The target was a putative antitoxin component of a toxin-antitoxin system from Rhodobacterales.

Target sequence: MLQPIPMTPAAPARPDLTPGESAAAARAVVNLFRLWGLDDAEARACLGGLPARTWARWKTGATGRIDRDLATRLSLFLGIHKALRGLFGTDSERVYGWMRRPNAAFGGRSALAMVTEGQMLDLYRLRHYLDAERAG

Starting minibinder sequence: DKRNSFKGFIDERPVTKEDEIIYNAFSKLLDANNKEELKEKMKETEKEFKGSKYEKTYKKYVKKAQKAKNIDELLDILFEAYIELKII

Modelled complex:
């Protein structure tokens, strides 16, 4: 059986988040990035170059308006974390540390190195990779 | 519909016993029919998190929920609680 399996989209971040849900997602991602050990520059890069002042406000819980592109990025990071918990369960060191570990699937780079380029496509690729690892 | 969106967001198989606790609690909470019932169920559900790393965080959101003025605000609080618990 060598035919390509039809690509089911990564479990969609689905449905569009309300403004309140987007704000909650932003506060959660601030906490997630802290657990991943990201510094401010890395966090901002993951979010597509989020301005430093905006990131500083998010760290206080004041998220302001969150546009659709940014909300989508937030959902993808929460989905990536969900996939990591699925892979590593209660092994917190692996759940939170995996993003920095060199990975042969990424040519010896870490997943973090890949997604700090800030492109939306890289987030979808990472989410898909992790979903495939769980399935298979 | 905000309730259906939320149900879709949590409709996933738990992968750990910790995730199972969260999944079971929030699935039951989303069966509440109105604001008053949901507030009551949230208080009752504190026992499901007693002694866990989730207890303090969940209790914080139960307190916030008591101040909610309508079901939409309450669902926003519940969503944030769910998301935060799933991070820790």
């Amino acid at each position: 059986m060598l035919q390509p399996i039809p690509m089911t989209p990564a479990a969609p971040a689905r449905p569009d988040l309300t403004p309140g849900e987007s704000a909650a997602a932003a506060r959660a991602v601030v906490n997630l990035f802290r657990l991943w050990g990201l510094d401010d520059a890395e966090a901002r890069a993951c979010l597509g170059g989020l301005p430093a002042r905006t990131w500083a406000r998010w760290k206080t819980g004041a998220t302001g308006r969150i546009d659709r592109d940014l909300a989508t990025r937030l959902s993808l990071f929460l989905g990536i974390h969900k996939a990591l918990r699925g892979l590593f369960g209660t092994d917190s060191e692996r759940v939170y540390g995996w993003m920095r570990r060199p990975n042969a699937a990424f040519g010896g780079r870490s997943a973090l190195a890949m997604v700090t380029e800030g492109q939306m496509l890289d987030l979808y690729r990472l989410r898909h990779y992790l979903d495939a690892e769980r399935a298979g | 519909d905000k309730r259906n969106s939320f149900k879709g967001f949590i409709d996933e198989r738990p992968v750990t016993k910790e995730d199972e606790i969260i999944y079971n609690a929030f699935s039951k909470l989303l069966d509440a029919n109105n604001k008053e019932e949901l507030k009551e169920k949230m208080k009752e559900t504190e026992k499901e998190f007693k002694g866990s790393k989730y207890e303090k965080t969940y209790k914080k959101y139960v307190k916030k929920a008591q101040k909610a003025k309508n079901i939409d605000e309450l669902l926003d609080i519940l969503f944030e609680a769910y998301i935060e618990l799933k991070i820790i």

All structures and binding outcomes described here were computed, not measured.

With S5G, predicted binding came out far weaker than for the starting sequence. Binder S5, in helix 1, had only grazed target E21, yet the mutant could not be placed reliably on the target. Glycine may have destabilized the helix.

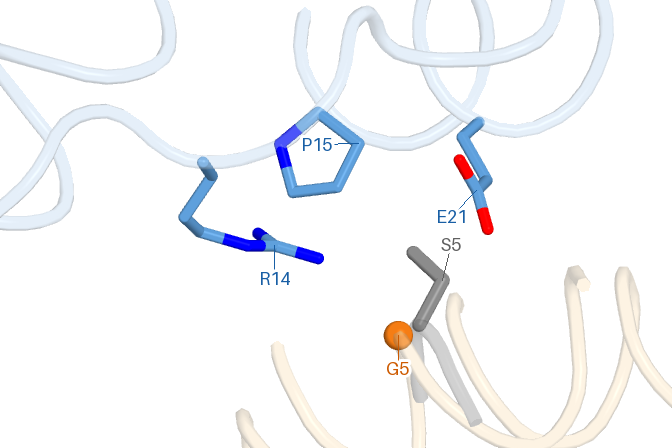
Binder S5G near target R14, P15 and E21, with the old side chain in gray, the new in orange and target residues in blue. Only one of the repeated predictions is pictured each time, with dashes for its possible hydrogen bonds; the text counts only contacts that most of the models share.

Once Y54G + F79N was made, the modelled interaction was undermined. Binder F79, in helix 5, had rested against target E21 and A24, while Y54, in helix 4, had brushed target R85. The pose became uncertain, and losing either aromatic ring could have been responsible.

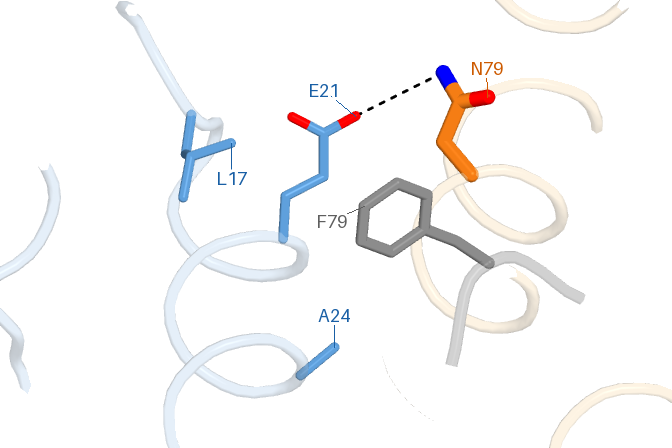
Binder F79N near target L17, E21 and A24.

For I83D, predicted binding deteriorated sharply. Binder I83, in helix 5, had packed against target A28 and L78, and no dependable pose remained. Burying a charge against these nonpolar residues was probably costly.

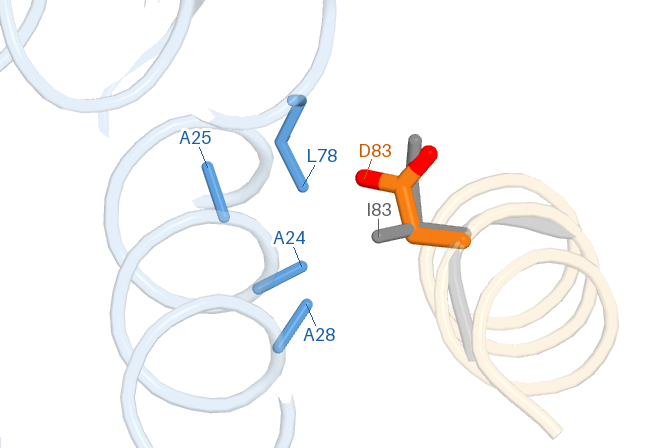
Binder I83D, overlaid on the parent pose, with target A24, A25, A28 and L78.

Predicted binding by the D19K mutant trailed far behind that of the parent sequence. Binder D19, in helix 2, had formed a salt bridge with target R85. Lysine presumably turned attraction into repulsion, and the mutant found no clear docking position.

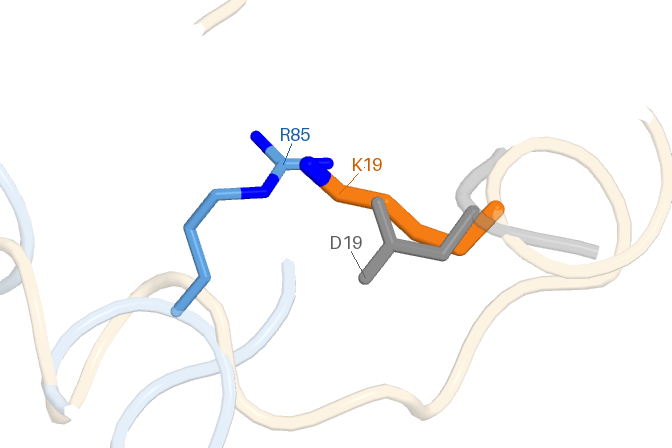
Binder D19K, overlaid on the parent pose, with target R85.

Where E80R + I88M was made, computed affinity fell steeply. Binder E80, in helix 5, had lain against target A24 and paired with R27; the binder's terminal I88 had skimmed target R85 and Y96. Charge reversal plausibly explained the loss of a reliable pose, though it was not tested alone.

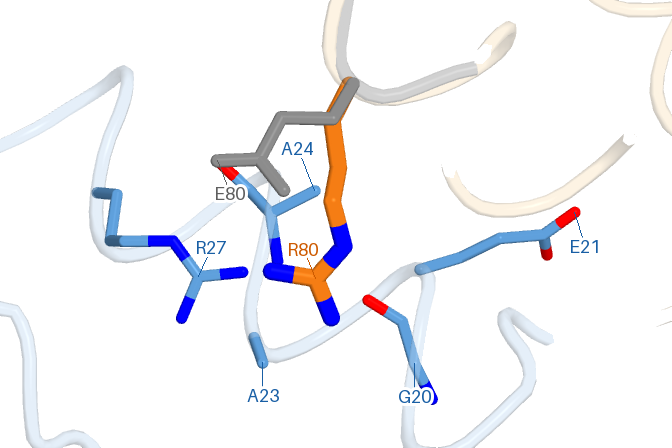
Binder E80R, overlaid on the parent pose, with target G20, E21, A23, A24 and R27.

Once F9Y + E80A was introduced, the design became a weaker binder in the prediction. Binder F9, in helix 1, had made no consistent target contact, whereas alanine could not keep E80's salt bridge to target R27. Either mutation could have caused the uncertain placement that followed.

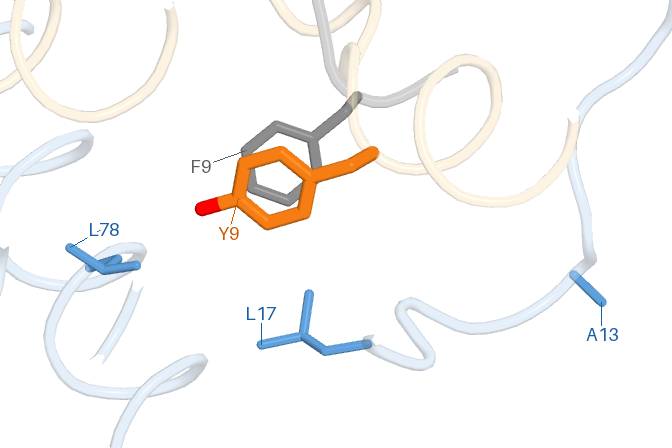
Binder F9Y near target A13, L17 and L78.

With S5R, predicted binding came out far stronger than for the parent sequence. Where serine had hardly reached target E21, the long, positive arginine formed a salt bridge, the likely source of the gain. Binder F9 also settled against E21, while I83 lost its packing on target A28. S5R was carried forward.

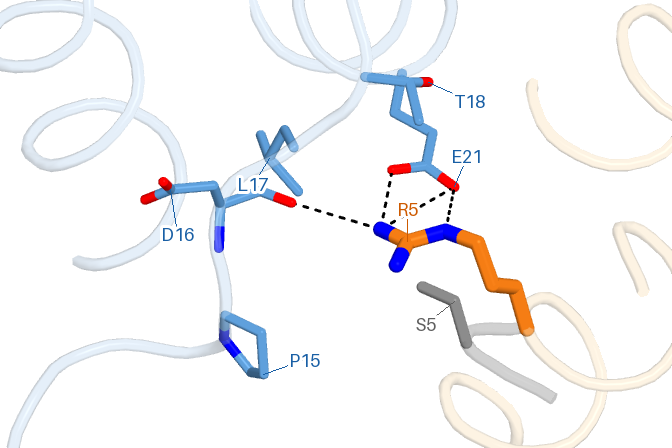
Binder S5R near target P15, D16, L17, T18 and E21.

Once D11V was made, the modelled interaction was severely undermined. In the new parent sequence, binder loop residue D11 had paired with target K82; valine held no lasting contact, and binder F9 left target L17 and E21. New contacts, including a salt bridge from binder E12 to K82, evidently did not compensate.

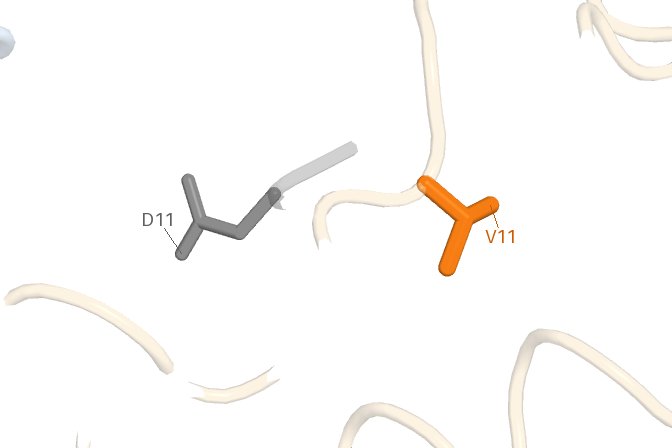
Binder D11V, with the parent overlaid on the new pose and no target residue close enough to draw.

For I83L, predicted binding improved relative to the parent sequence. Isoleucine had by now only light contact with target A24 and A28, whereas leucine packed against A24 and A25, suggesting that its shape better suited this alanine-rich surface. Binder D11 also gained packing against target K82. I83L joined S5R in the parent sequence.

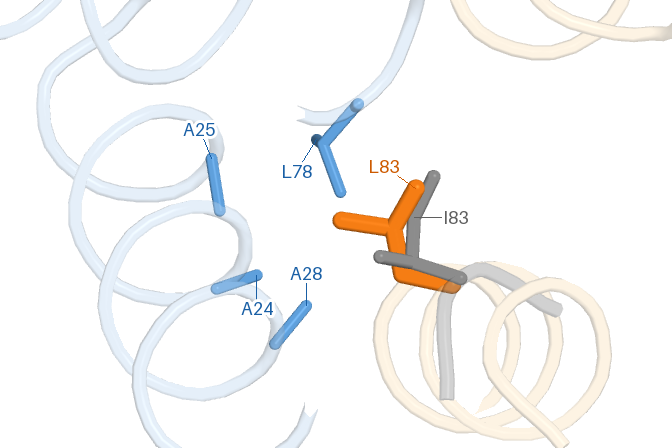
Binder I83L near target A24, A25, A28 and L78.

Predicted binding by the E18L + L83E mutant trailed that of the parent sequence. Binder L18, in helix 2, gained packing against target T90, but E83 gave up leucine's close fit and only skimmed target A24, A28 and L78. As with I83D, an acid seemed ill suited there, although E18L could have contributed.

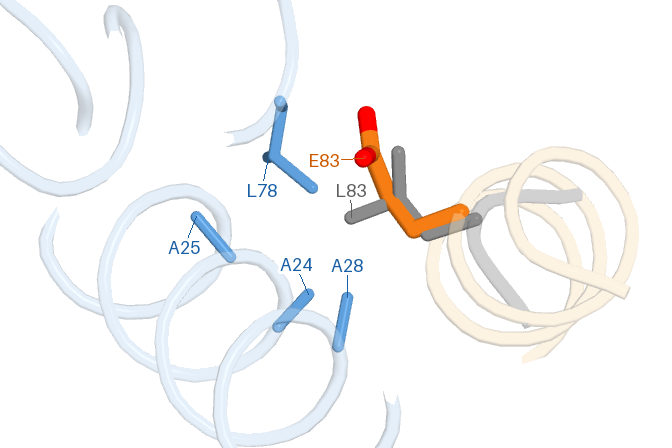
Binder L83E near target A24, A25, A28 and L78.

Where K86L was made, computed affinity slipped. This helix 5 position kept its backbone hydrogen bond to target H81, added one to R85 and packed against K82 and R85. However, the pose shifted, and binder R5 lost packing against target T18, as did F9 against target L17 and E21. Those losses may have outweighed the local gains.

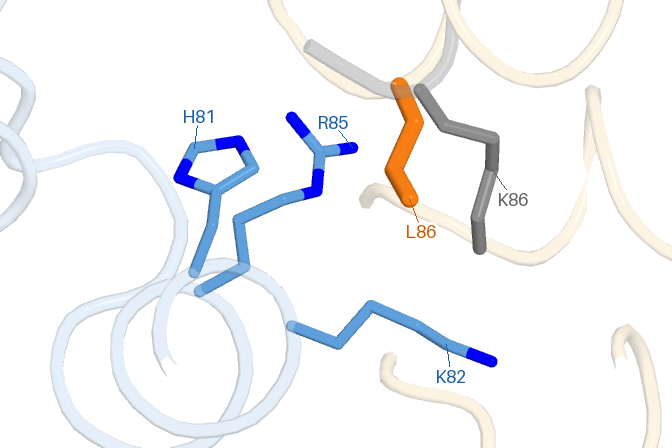
Binder K86L near target H81, K82 and R85.

Once V15E + I87E was introduced, the design was predicted to be a weaker binder. Binder loop position 15 traded packing on target G86 for a salt bridge with R134. Binder E87 kept its backbone hydrogen bonds but lay against target A28 and L32 instead of N31, L32 and L78, probably a poor setting for a charge. Binder K86 also lost its bond to target H81. Neither mutation was tested separately.

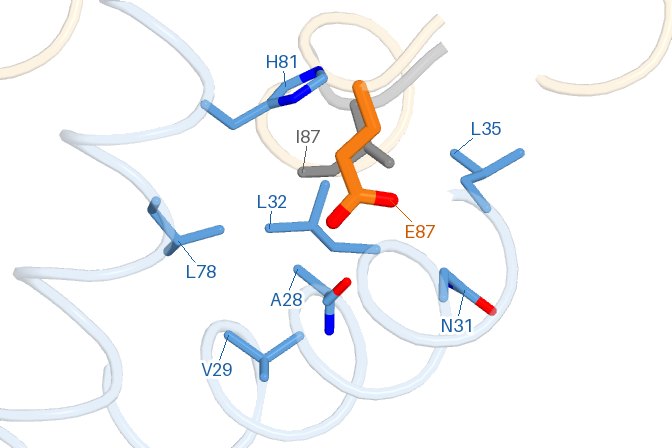
Binder I87E near target A28, V29, N31, L32, L35, L78 and H81.

With F79Y, predicted binding came out weaker than for the parent sequence. The ring still rested on target E21 and A24, but binder R5, F9 and D11 lost packing against target T18, L17 and K82, respectively. Accommodating the hydroxyl may have disturbed the wider interface.

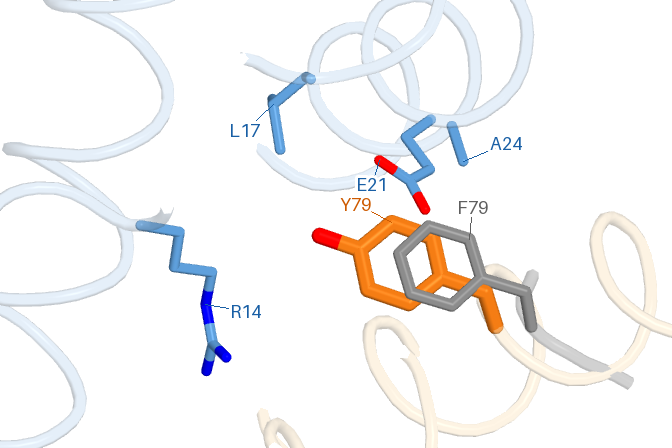
Binder F79Y near target R14, L17, E21 and A24.

Once R5Q + K86Y was made, the modelled interaction was greatly weakened. Binder R5 had hydrogen-bonded to the backbone of target D16, packed against T18 and paired with E21; neutral glutamine merely grazed D16 and E21. Binder Y86 added packing on target H81 and K82, while K82 switched its salt bridge from binder D11 to E12. Losing arginine probably mattered, though K86Y may have shared the blame.

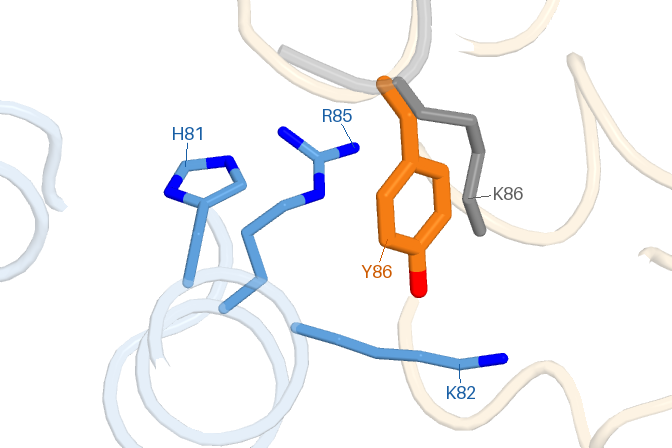
Binder K86Y near target H81, K82 and R85.

For E18D + E84M, predicted binding improved. Binder E84, in helix 5, had scarcely met target N31, whereas the flexible, nonpolar methionine lay across R27, A28 and N31. Binder position 18 remained at the fringe of target R85 and T90. The contacts pointed to methionine, but its effect was not isolated, and both mutations were carried forward.

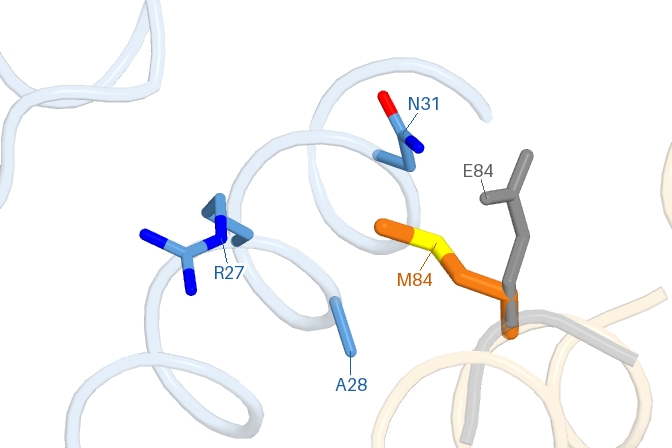
Binder E84M near target R27, A28 and N31.

Predicted binding by the Y82I + I88V mutant fell short of that of the parent sequence. Binder position 82 had no persistent target contact before or after, while position 88 kept its backbone hydrogen bond to target Y96 but lost that to R85. Bonds from binder Y54 to target R85 and binder I87 to target H81 also disappeared, so either mutation may have unseated the binder's C-terminal end.

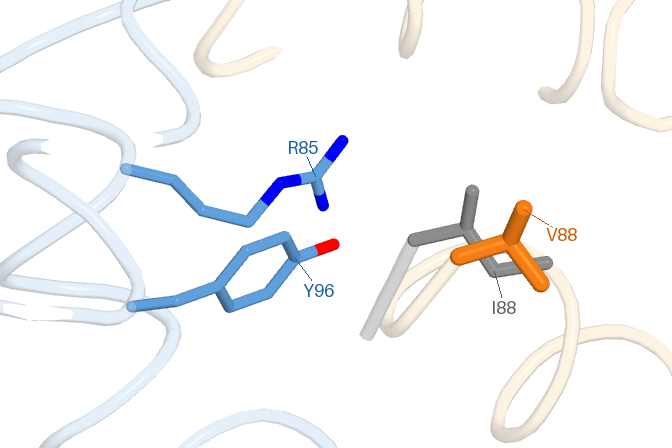
Binder I88V near target R85 and Y96.

Where L75Y was made, computed affinity was roughly preserved. Neither residue at this helix 5 position engaged the target steadily, which may explain the tolerance, although binder Y54 lost its hydrogen bond to target R85. The mutation was not kept.

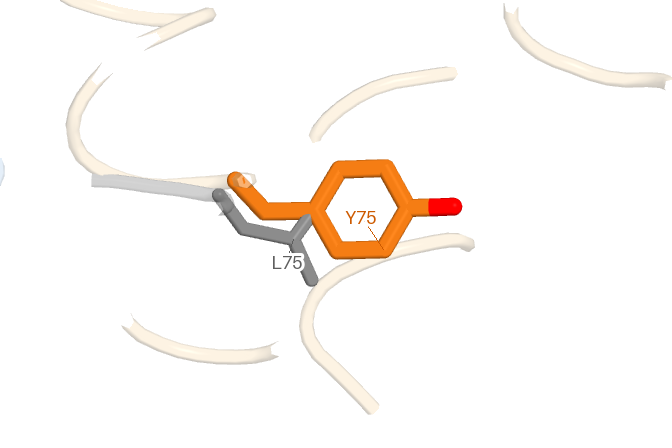
Binder L75Y, with no target residue close enough to draw.

The best design overall carried S5R + E18D + I83L + E84M and was predicted to bind far better than the start, with a confidently modelled interface.

Final sequence: DKRNRFKGFIDERPVTKDDEIIYNAFSKLLDANNKEELKEKMKETEKEFKGSKYEKTYKKYVKKAQKAKNIDELLDILFEAYLMLKII

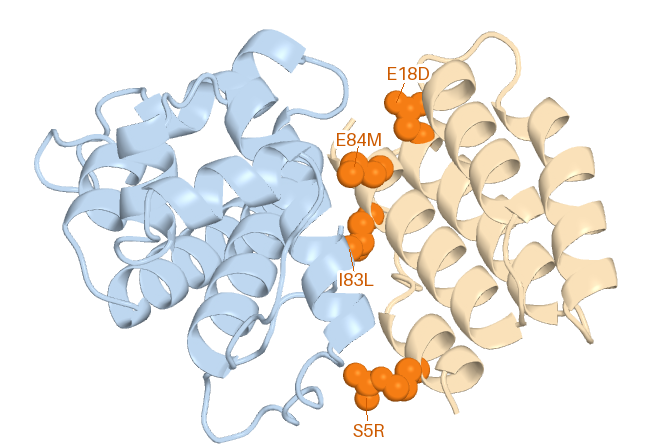
The final complex, with the target in pale blue, the binder in pale orange and side chains that differ from the start as orange spheres.

The predictions favored a binder that combined complementary charges with closely fitted nonpolar packing. They preferred arginine at binder position 5 for target E21, and acids at 11 and 19 for target K82 and R85. An acid at binder 80, facing target R27, also appeared useful, though that evidence came from double mutants.

For packing, they favored phenylalanine over tyrosine at binder 79, against target E21 and A24, and leucine at 83, against target A24, A25 and L78. Less certainly, they supported binder M84 and I87 along the target helix from R27 to L32, and binder F9 against target R14, L17 and E21. The backbone of binder residues 86 to 88 supplied hydrogen bonds to target H81, R85 and Y96.

The changes to avoid, by these predictions, were glycine at binder 5, removed or reversed salt-bridge charges, and acids at 83 or, probably, 87. Leucine or tyrosine at binder 86 added local contacts in mutants that still fared worse, suggesting that new packing was worth having only if the rest of the interface, especially around R5 and F9, stayed in place.